The target was a bacterial DUF1830 domain-containing protein: MSLGCCSYRNDDDRMVILRCFGSDGFYLERVIFPFEVLNFVAPPEAEVEIWSHSIGSPELVATHPIRELVAPEPAELVNSN

The starting binder was a 120-residue nanobody: EVQLVESGGGLVQPGGSLTLSCAASGFTFSIYVMAWYRQAPGKKRELVAGVTKEGNIYYMDSVKGRFTISRDNAKNSVYLQMNSLRAEDTAVYYCAALAFSGDSTPLDYWGQGTLVTVSS

Predicted starting complex, target first:
Amino acid sequence: MSLGCCSYRNDDDRMVILRCFGSDGFYLERVIFPFEVLNFVAPPEAEVEIWSHSIGSPELVATHPIRELVAPEPAELVNSN
Amino acid sequence: EVQLVESGGGLVQPGGSLTLSCAASGFTFSIYVMAWYRQAPGKKRELVAGVTKEGNIYYMDSVKGRFTISRDNAKNSVYLQMNSLRAEDTAVYYCAALAFSGDSTPLDYWGQGTLVTVSS
């Protein structure tokens, strides 16, 4: 499994949930607090879902192929593993 | 059946303190992100504080240093210690829980809210 460095910034004043689905059972989910950046690794063919948490049920607000989230200079601020 | 029950709200003078509690049942508490939101009259509901299942903690800027969120997985409870209360902290405070169930749509749960009034 080839994994690349990725990042996503939550530009909203509410928390969001990132879910990442890759081949061969790759799965990642993380909560991103307002205005924070998540740095993560994912396979190149993965898809990312962004779910908003606010009033009511979580709502899917965006999807991204991993190619859109590739971090040529990783945002090291939230990289913990 | 999932339930979140808030308690600890009330009337308090500026500079005072309150502890909000949220008792959870009907789900595996330890895998949820727990949060406190608040909504003042005429304003949108805003995230006050949150704690992930990994223990990562968030506070909104206006409450940093005054509020402390904590969770007790053994008691299925989350708490908000509110110190140095100000009139602008007046709101209904809501406990919220957020979890994923694998390939399913993410789920969130909300309590009914507890009123905090900060007034002379």

Numbering is sequential along each chain and follows no antibody scheme. All structures and effects were computed, and none was confirmed experimentally.

The target site comprised a hydrophobic patch (M15, I17, V31, F33, P34), strand residues including R19, Y27, E29, R30 and W51, and a loop from H53 to P58. Binder V33, L47, T52 and Y58 covered the F33 end of the patch, while CDR3 reached across the strands to the loop. Framework residues Y37, R45 and W110 also met that loop, and K44 formed a salt bridge with target D13. Each design was made from, and compared with, the best one so far, called the template.

## Design 1: T52S+N56D

Taken as a pair, T52S+N56D appeared to favor predicted binding. In CDR2, S52 only grazed target F33, against which threonine had packed, and position 56 stayed peripheral. Salt bridges formed from binder K53 and E54 to target E29 and R30, respectively, and probably explained the gain. This design became the template.

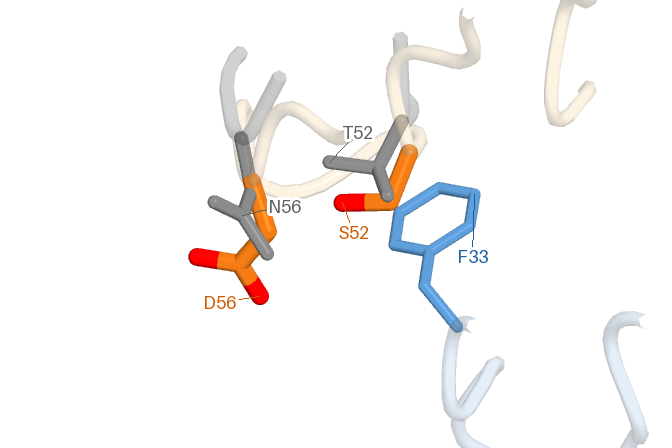
T52S+N56D beside target F33, with old side chains gray, new ones orange and target residues blue. Each close-up shows one of several predicted models, with close polar atoms joined by dashes; the text counts only contacts that most of the models share.

## Design 2: E54D+Y58F

In the model, E54D+Y58F rendered the binder less sticky toward the target. F58 still packed against target F33 and P34, but the shorter D54 lost the salt bridge to target R30. The bridge from binder K53 and two CDR3 contacts also disappeared, suggesting a largely polar loss. The pair was not kept.

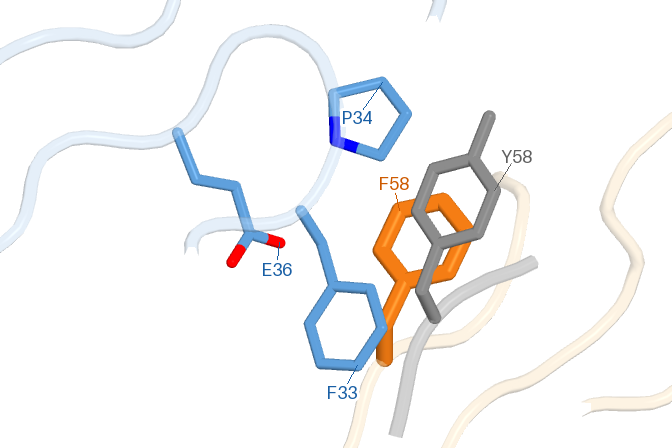
Y58F with target F33, P34 and E36.

## Design 3: D108A

Predicted binding by the D108A variant resembled that of the template, which was retained. Alanine at this CDR3 position kept contact with target P58 but gave up packing and a hydrogen bond with target H53, so aspartate apparently offered little net benefit.

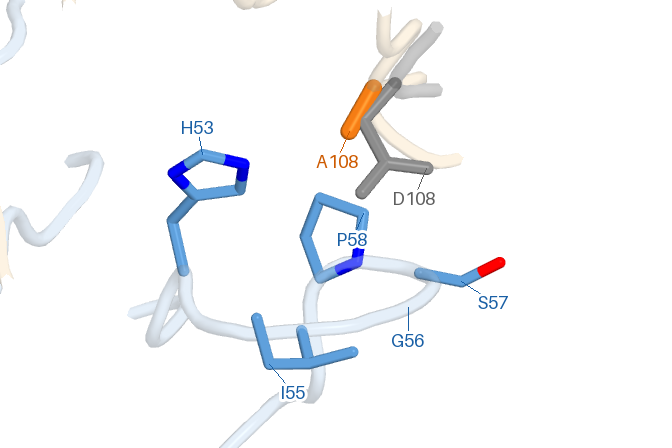
D108A with target H53 and I55 to P58.

## Design 4: S101R+P106E

Together, S101R+P106E appeared to disfavor modelled binding and were dropped. CDR3 position 101 bonded to target R19 through its backbone with either side chain. P106 had rested on target I17, R19, W51 and P58, whereas glutamate made no lasting contact, plausibly because its charge suited this largely nonpolar surface poorly.

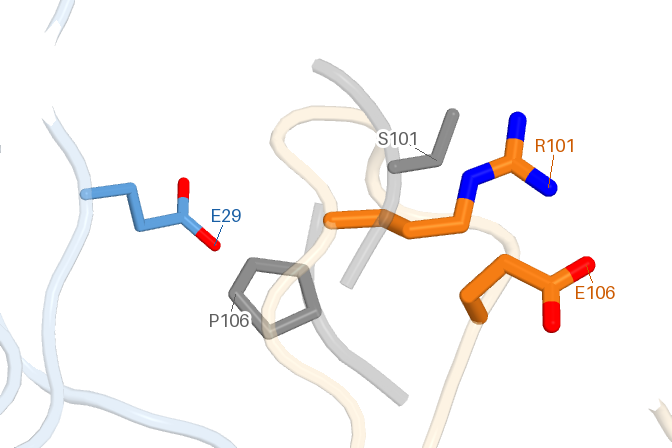
S101R+P106E near target E29, with the old binder superimposed on the new pose.

## Design 5: Y58L+L98S

Y58L+L98S made the binder far less sticky in the prediction and was discarded. Y58 in CDR2 had covered target F33 and P34, and L98 in CDR3 had covered target M15, I17 and H53. The variant could not be placed reliably, so loss of hydrophobic packing was only an inference.

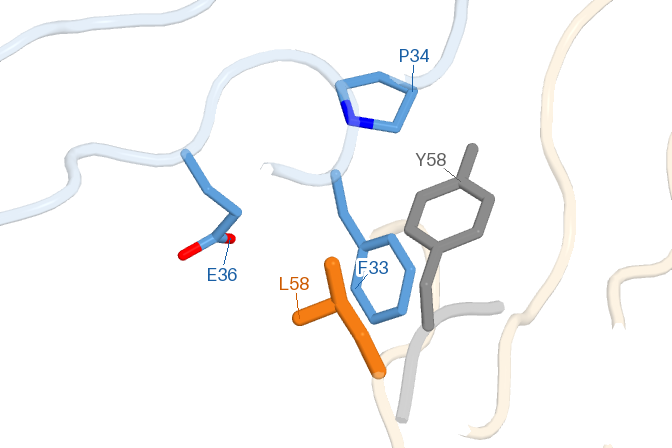
Y58L with target F33, P34 and E36.

## Design 6: L98M+F100V

Computed binding by the L98M+F100V variant trailed that of the template, which stood. Binder M98 and Y37 no longer packed against target H53. V100 kept the contacts with target I17 and E29 and added R19, though with a smaller side chain. Either change could have loosened the fit.

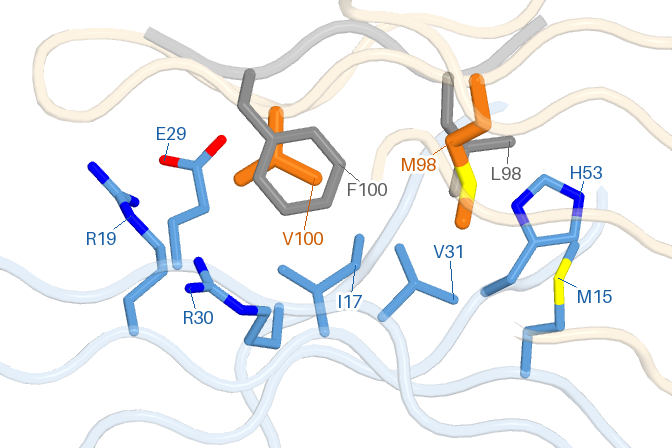
L98M+F100V with target M15, I17, R19, E29 and H53.

## Design 7: G50S

Taken on its own, G50S appeared to disfavor predicted binding strongly and was rejected. This CDR2 glycine had lightly touched target F33. There may have been no room for a side chain, but the variant gave no dependable pose in which to check.

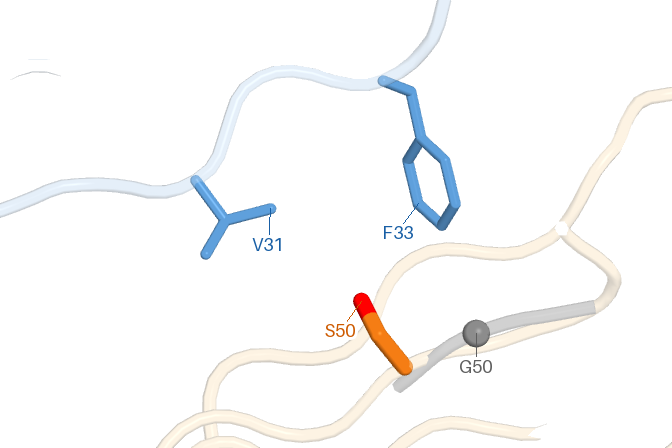
G50S with target V31 and F33.

## Design 8: A99G+D103R

A99G+D103R rendered the modelled binder stickier and was carried forward. In CDR3, G99 edged up to target I17 and E29, where alanine had made no steady contact. D103 had only brushed target R19, whereas R103 bonded to it through the backbone and packed against target Y27. Binder F100 gained a backbone hydrogen bond to target E29 and packing with W51. A reseated CDR3 may thus have outweighed the losses, which included the binder's K53 salt bridge.

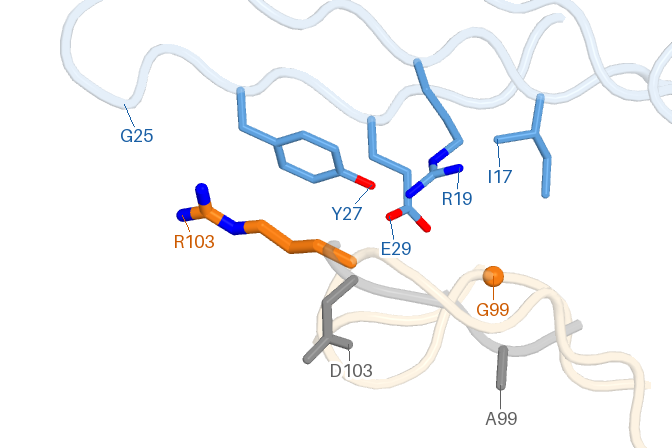
A99G+D103R with target I17, R19, Y27 and E29.

## Design 9: L98T

Predicted binding by the L98T variant was similar to that of the template, and leucine was kept. Threonine exchanged contact with target M15 for I17 and added a hydrogen bond to target H53, perhaps offsetting its smaller hydrophobic surface.

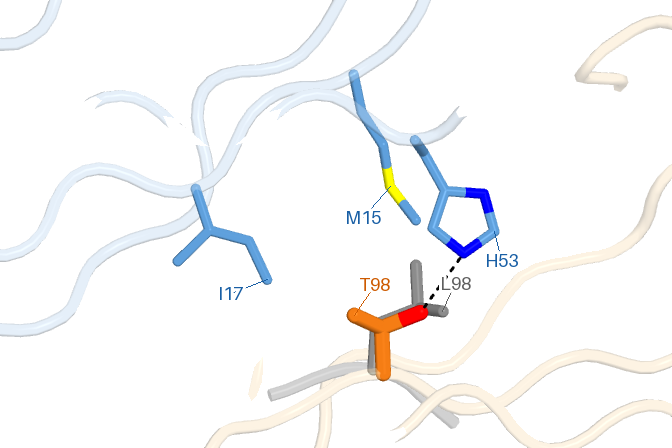
L98T with target M15, I17 and H53.

## Design 10: F100R

By itself, F100R appeared to disfavor computed binding strongly and was not kept. Phenylalanine had packed against target I17, R19, E29 and W51, with a backbone hydrogen bond to E29. Arginine offered only a salt bridge to E29, apparently a poor substitute for a well-seated aromatic ring.

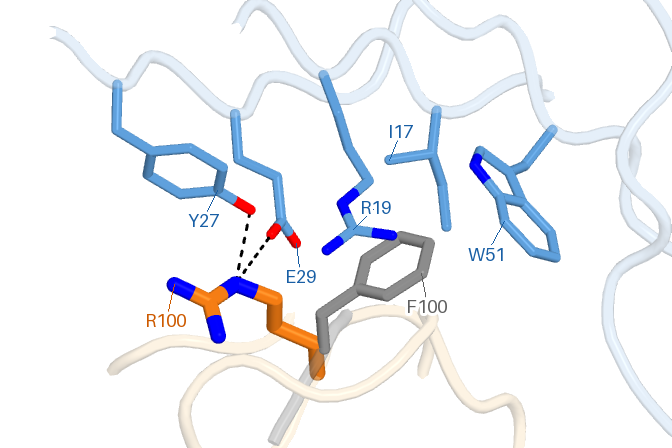
F100R with target I17, R19, Y27, E29 and W51.

## Design 11: D108N

D108N made the binder stickier in the model and entered the template. Aspartate had contacted only target P58 in the preceding template. Asparagine added hydrogen bonds to target H53 and the backbone of S54 and G56, while binder W110 gained one to the backbone of target I55. Unlike a carboxylate, an amide can donate hydrogen bonds, which probably suited this loop.

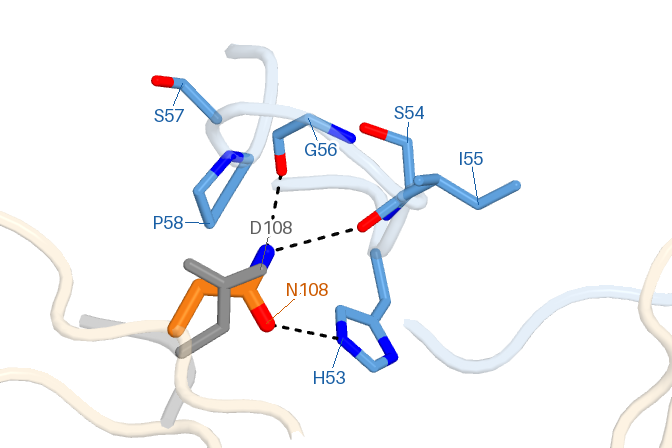
D108N with the target loop from H53 to P58.

## Design 12: L98D+G99I

Modelled binding by the L98D+G99I variant fell far behind that of the template, which was retained. D98 hydrogen-bonded to target H53 but lost P58 and put a charge against hydrophobic I17. I99 lost glycine's light touch on target E29, and binder F100 lost its backbone bond there. Charge burial, loop distortion or both may have been responsible.

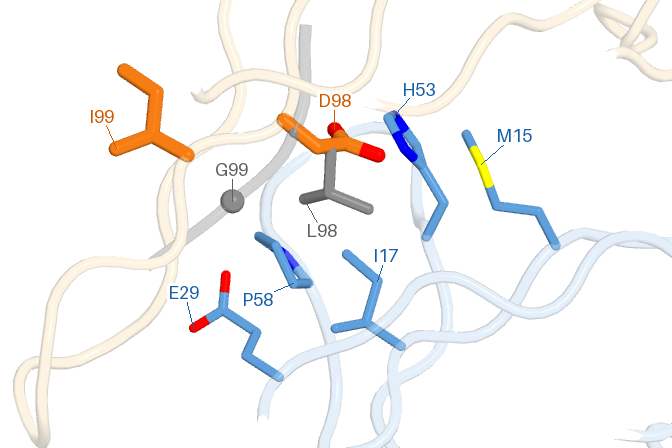
L98D+G99I with target M15, I17, E29, H53 and P58.

## Design 13: G99A+G102Y

In combination, G99A+G102Y appeared to disfavor predicted binding strongly and were discarded. Y102 reached target Y27, which glycine had not, but A99 no longer grazed target E29. Binder V33, K53 and F100 lost contacts with target F33, E29 and R19, respectively. The CDR3 conformation may have depended on one or both glycines.

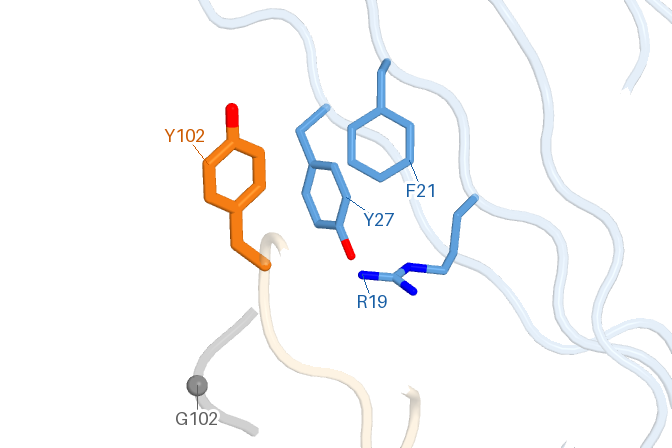
G102Y with target R19, F21 and Y27, with the old binder superimposed on the new pose.

## Design 14: A96G

A96G left the binder less sticky in the prediction and was dropped. Only a marginal contact with target H53 vanished, too little to explain the result. The methyl group may have supported the base of CDR3.

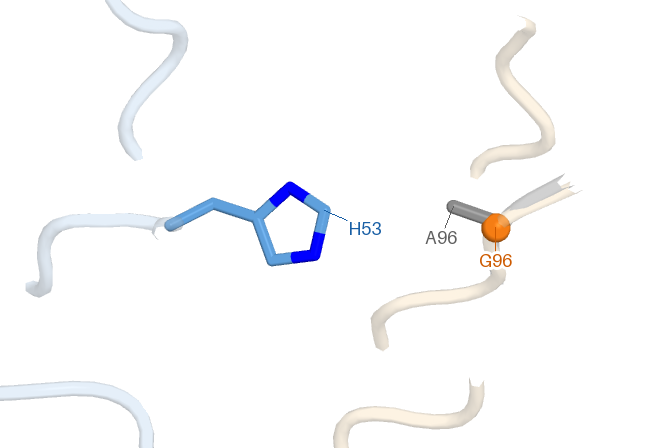
A96G with target H53.

## Design 15: Y58L+L98Q

Computed binding by the Y58L+L98Q variant trailed the template's by a wide margin, and neither substitution was kept. Y58 had packed against target F33 and P34, and L98 against target I17, H53 and P58. No trustworthy complex emerged, and the loss of a ring could not be separated from the added polarity.

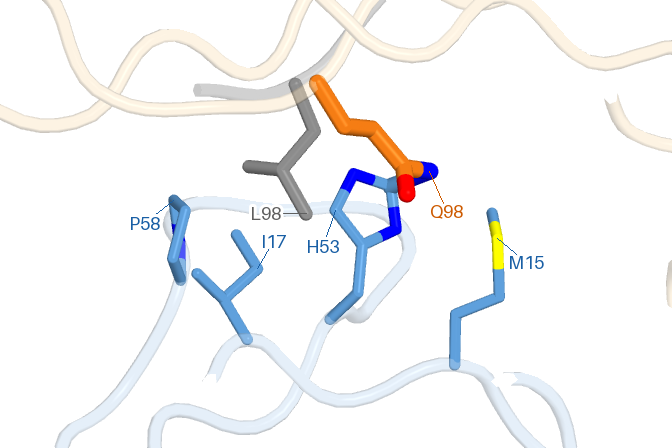
L98Q with target M15, I17, H53 and P58.

## Design 16: S104G+N108D

Taken together, S104G+N108D appeared to disfavor modelled binding, leaving the template unchanged. CDR3 position 104 only skimmed target R19 in either form. D108 lacked the hydrogen bonds to target H53, S54 and G56, and binder W110 lost its bond to target I55. Design 11 suggested that this reversion was the main cause.

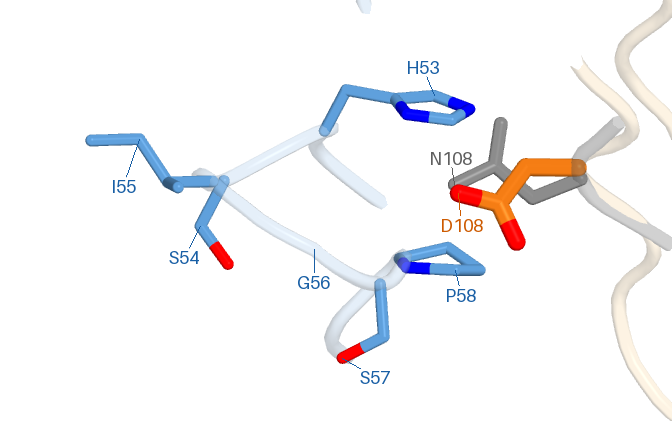
N108D with the target loop from H53 to P58.

## Design 17: Y58N+R103M

Y58N+R103M rendered the modelled binder less sticky and was not adopted. N58 kept target F33 and hydrogen-bonded to E36 but lost P34, while M103 lost the backbone bond to target R19. The new polar contact apparently did not compensate.

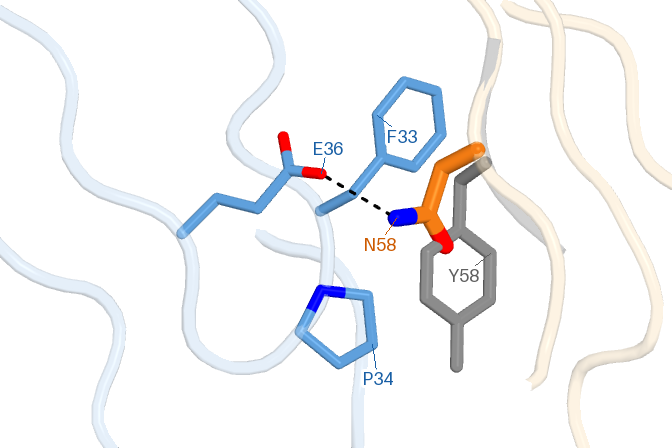
Y58N with target F33, P34 and E36.

## Design 18: V33A

Predicted binding by the V33A variant fell short of the template's, so valine stayed. This CDR1 residue had spanned target M15, V31 and F33. Alanine reached only V31, probably leaving the hydrophobic patch underfilled.

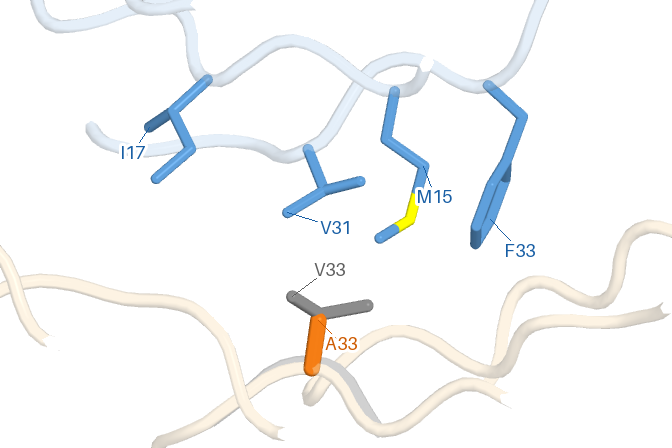
V33A with target M15, I17, V31 and F33.

## Design 19: K53W+N108I

Jointly, K53W+N108I appeared to disfavor computed binding strongly and were rejected. W53 lost lysine's hydrogen bond to the target E29 backbone, and neighboring binder E54 lost its salt bridge with target R30. I108 packed against target H53, but its side chain could not hydrogen-bond to the loop. Both sites seemed to prefer polar partners, although neither substitution was tested alone.

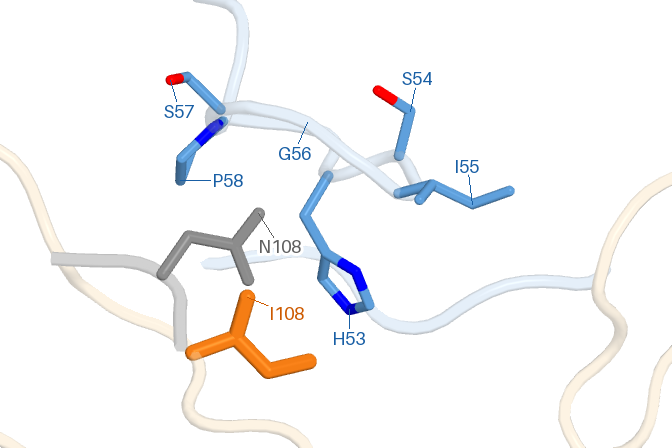
N108I with the target loop from H53 to P58.

## Final design and target preferences

Design 11, carrying T52S+N56D+A99G+D103R+D108N, ranked highest: EVQLVESGGGLVQPGGSLTLSCAASGFTFSIYVMAWYRQAPGKKRELVAGVSKEGDIYYMDSVKGRFTISRDNAKNSVYLQMNSLRAEDTAVYYCAALGFSGRSTPLNYWGQGTLVTVSS

Its predicted binding was far better than that of the starting nanobody, and its interface was modelled with moderate confidence.

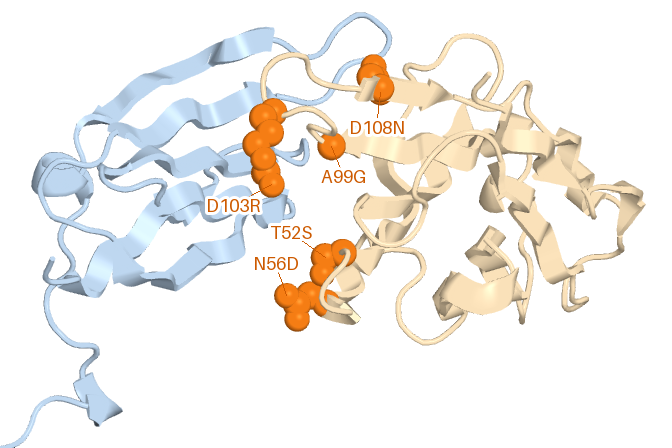
The final complex, with the target pale blue, the binder pale orange and side chains that differ from the start as orange spheres.

The predictions favored a hydrophobic center with polar edges. At the center, single substitutions supported valine at binder position 33 and phenylalanine at 100, while 98 accepted leucine or threonine. Paired substitutions suggested, less firmly, keeping the rings of binder Y58 and P106. At the edges, the model preferred an amide at 108 for the target's H53 loop, and favored designs in which binder K53, E54 and the R103 backbone bonded to target E29, R30 and R19, respectively. Framework residues Y37, K44, R45, L47 and W110 also carried the interface but were never varied.

The predictions argued against trimming binder V33 or A96, adding a side chain at G50, or trading the F100 ring for a charge. Designs with aspartate or glutamine at 98, larger residues at G99 or G102, or hydrophobic residues at 53 and 108 together also fared poorly, although that evidence came only from paired substitutions.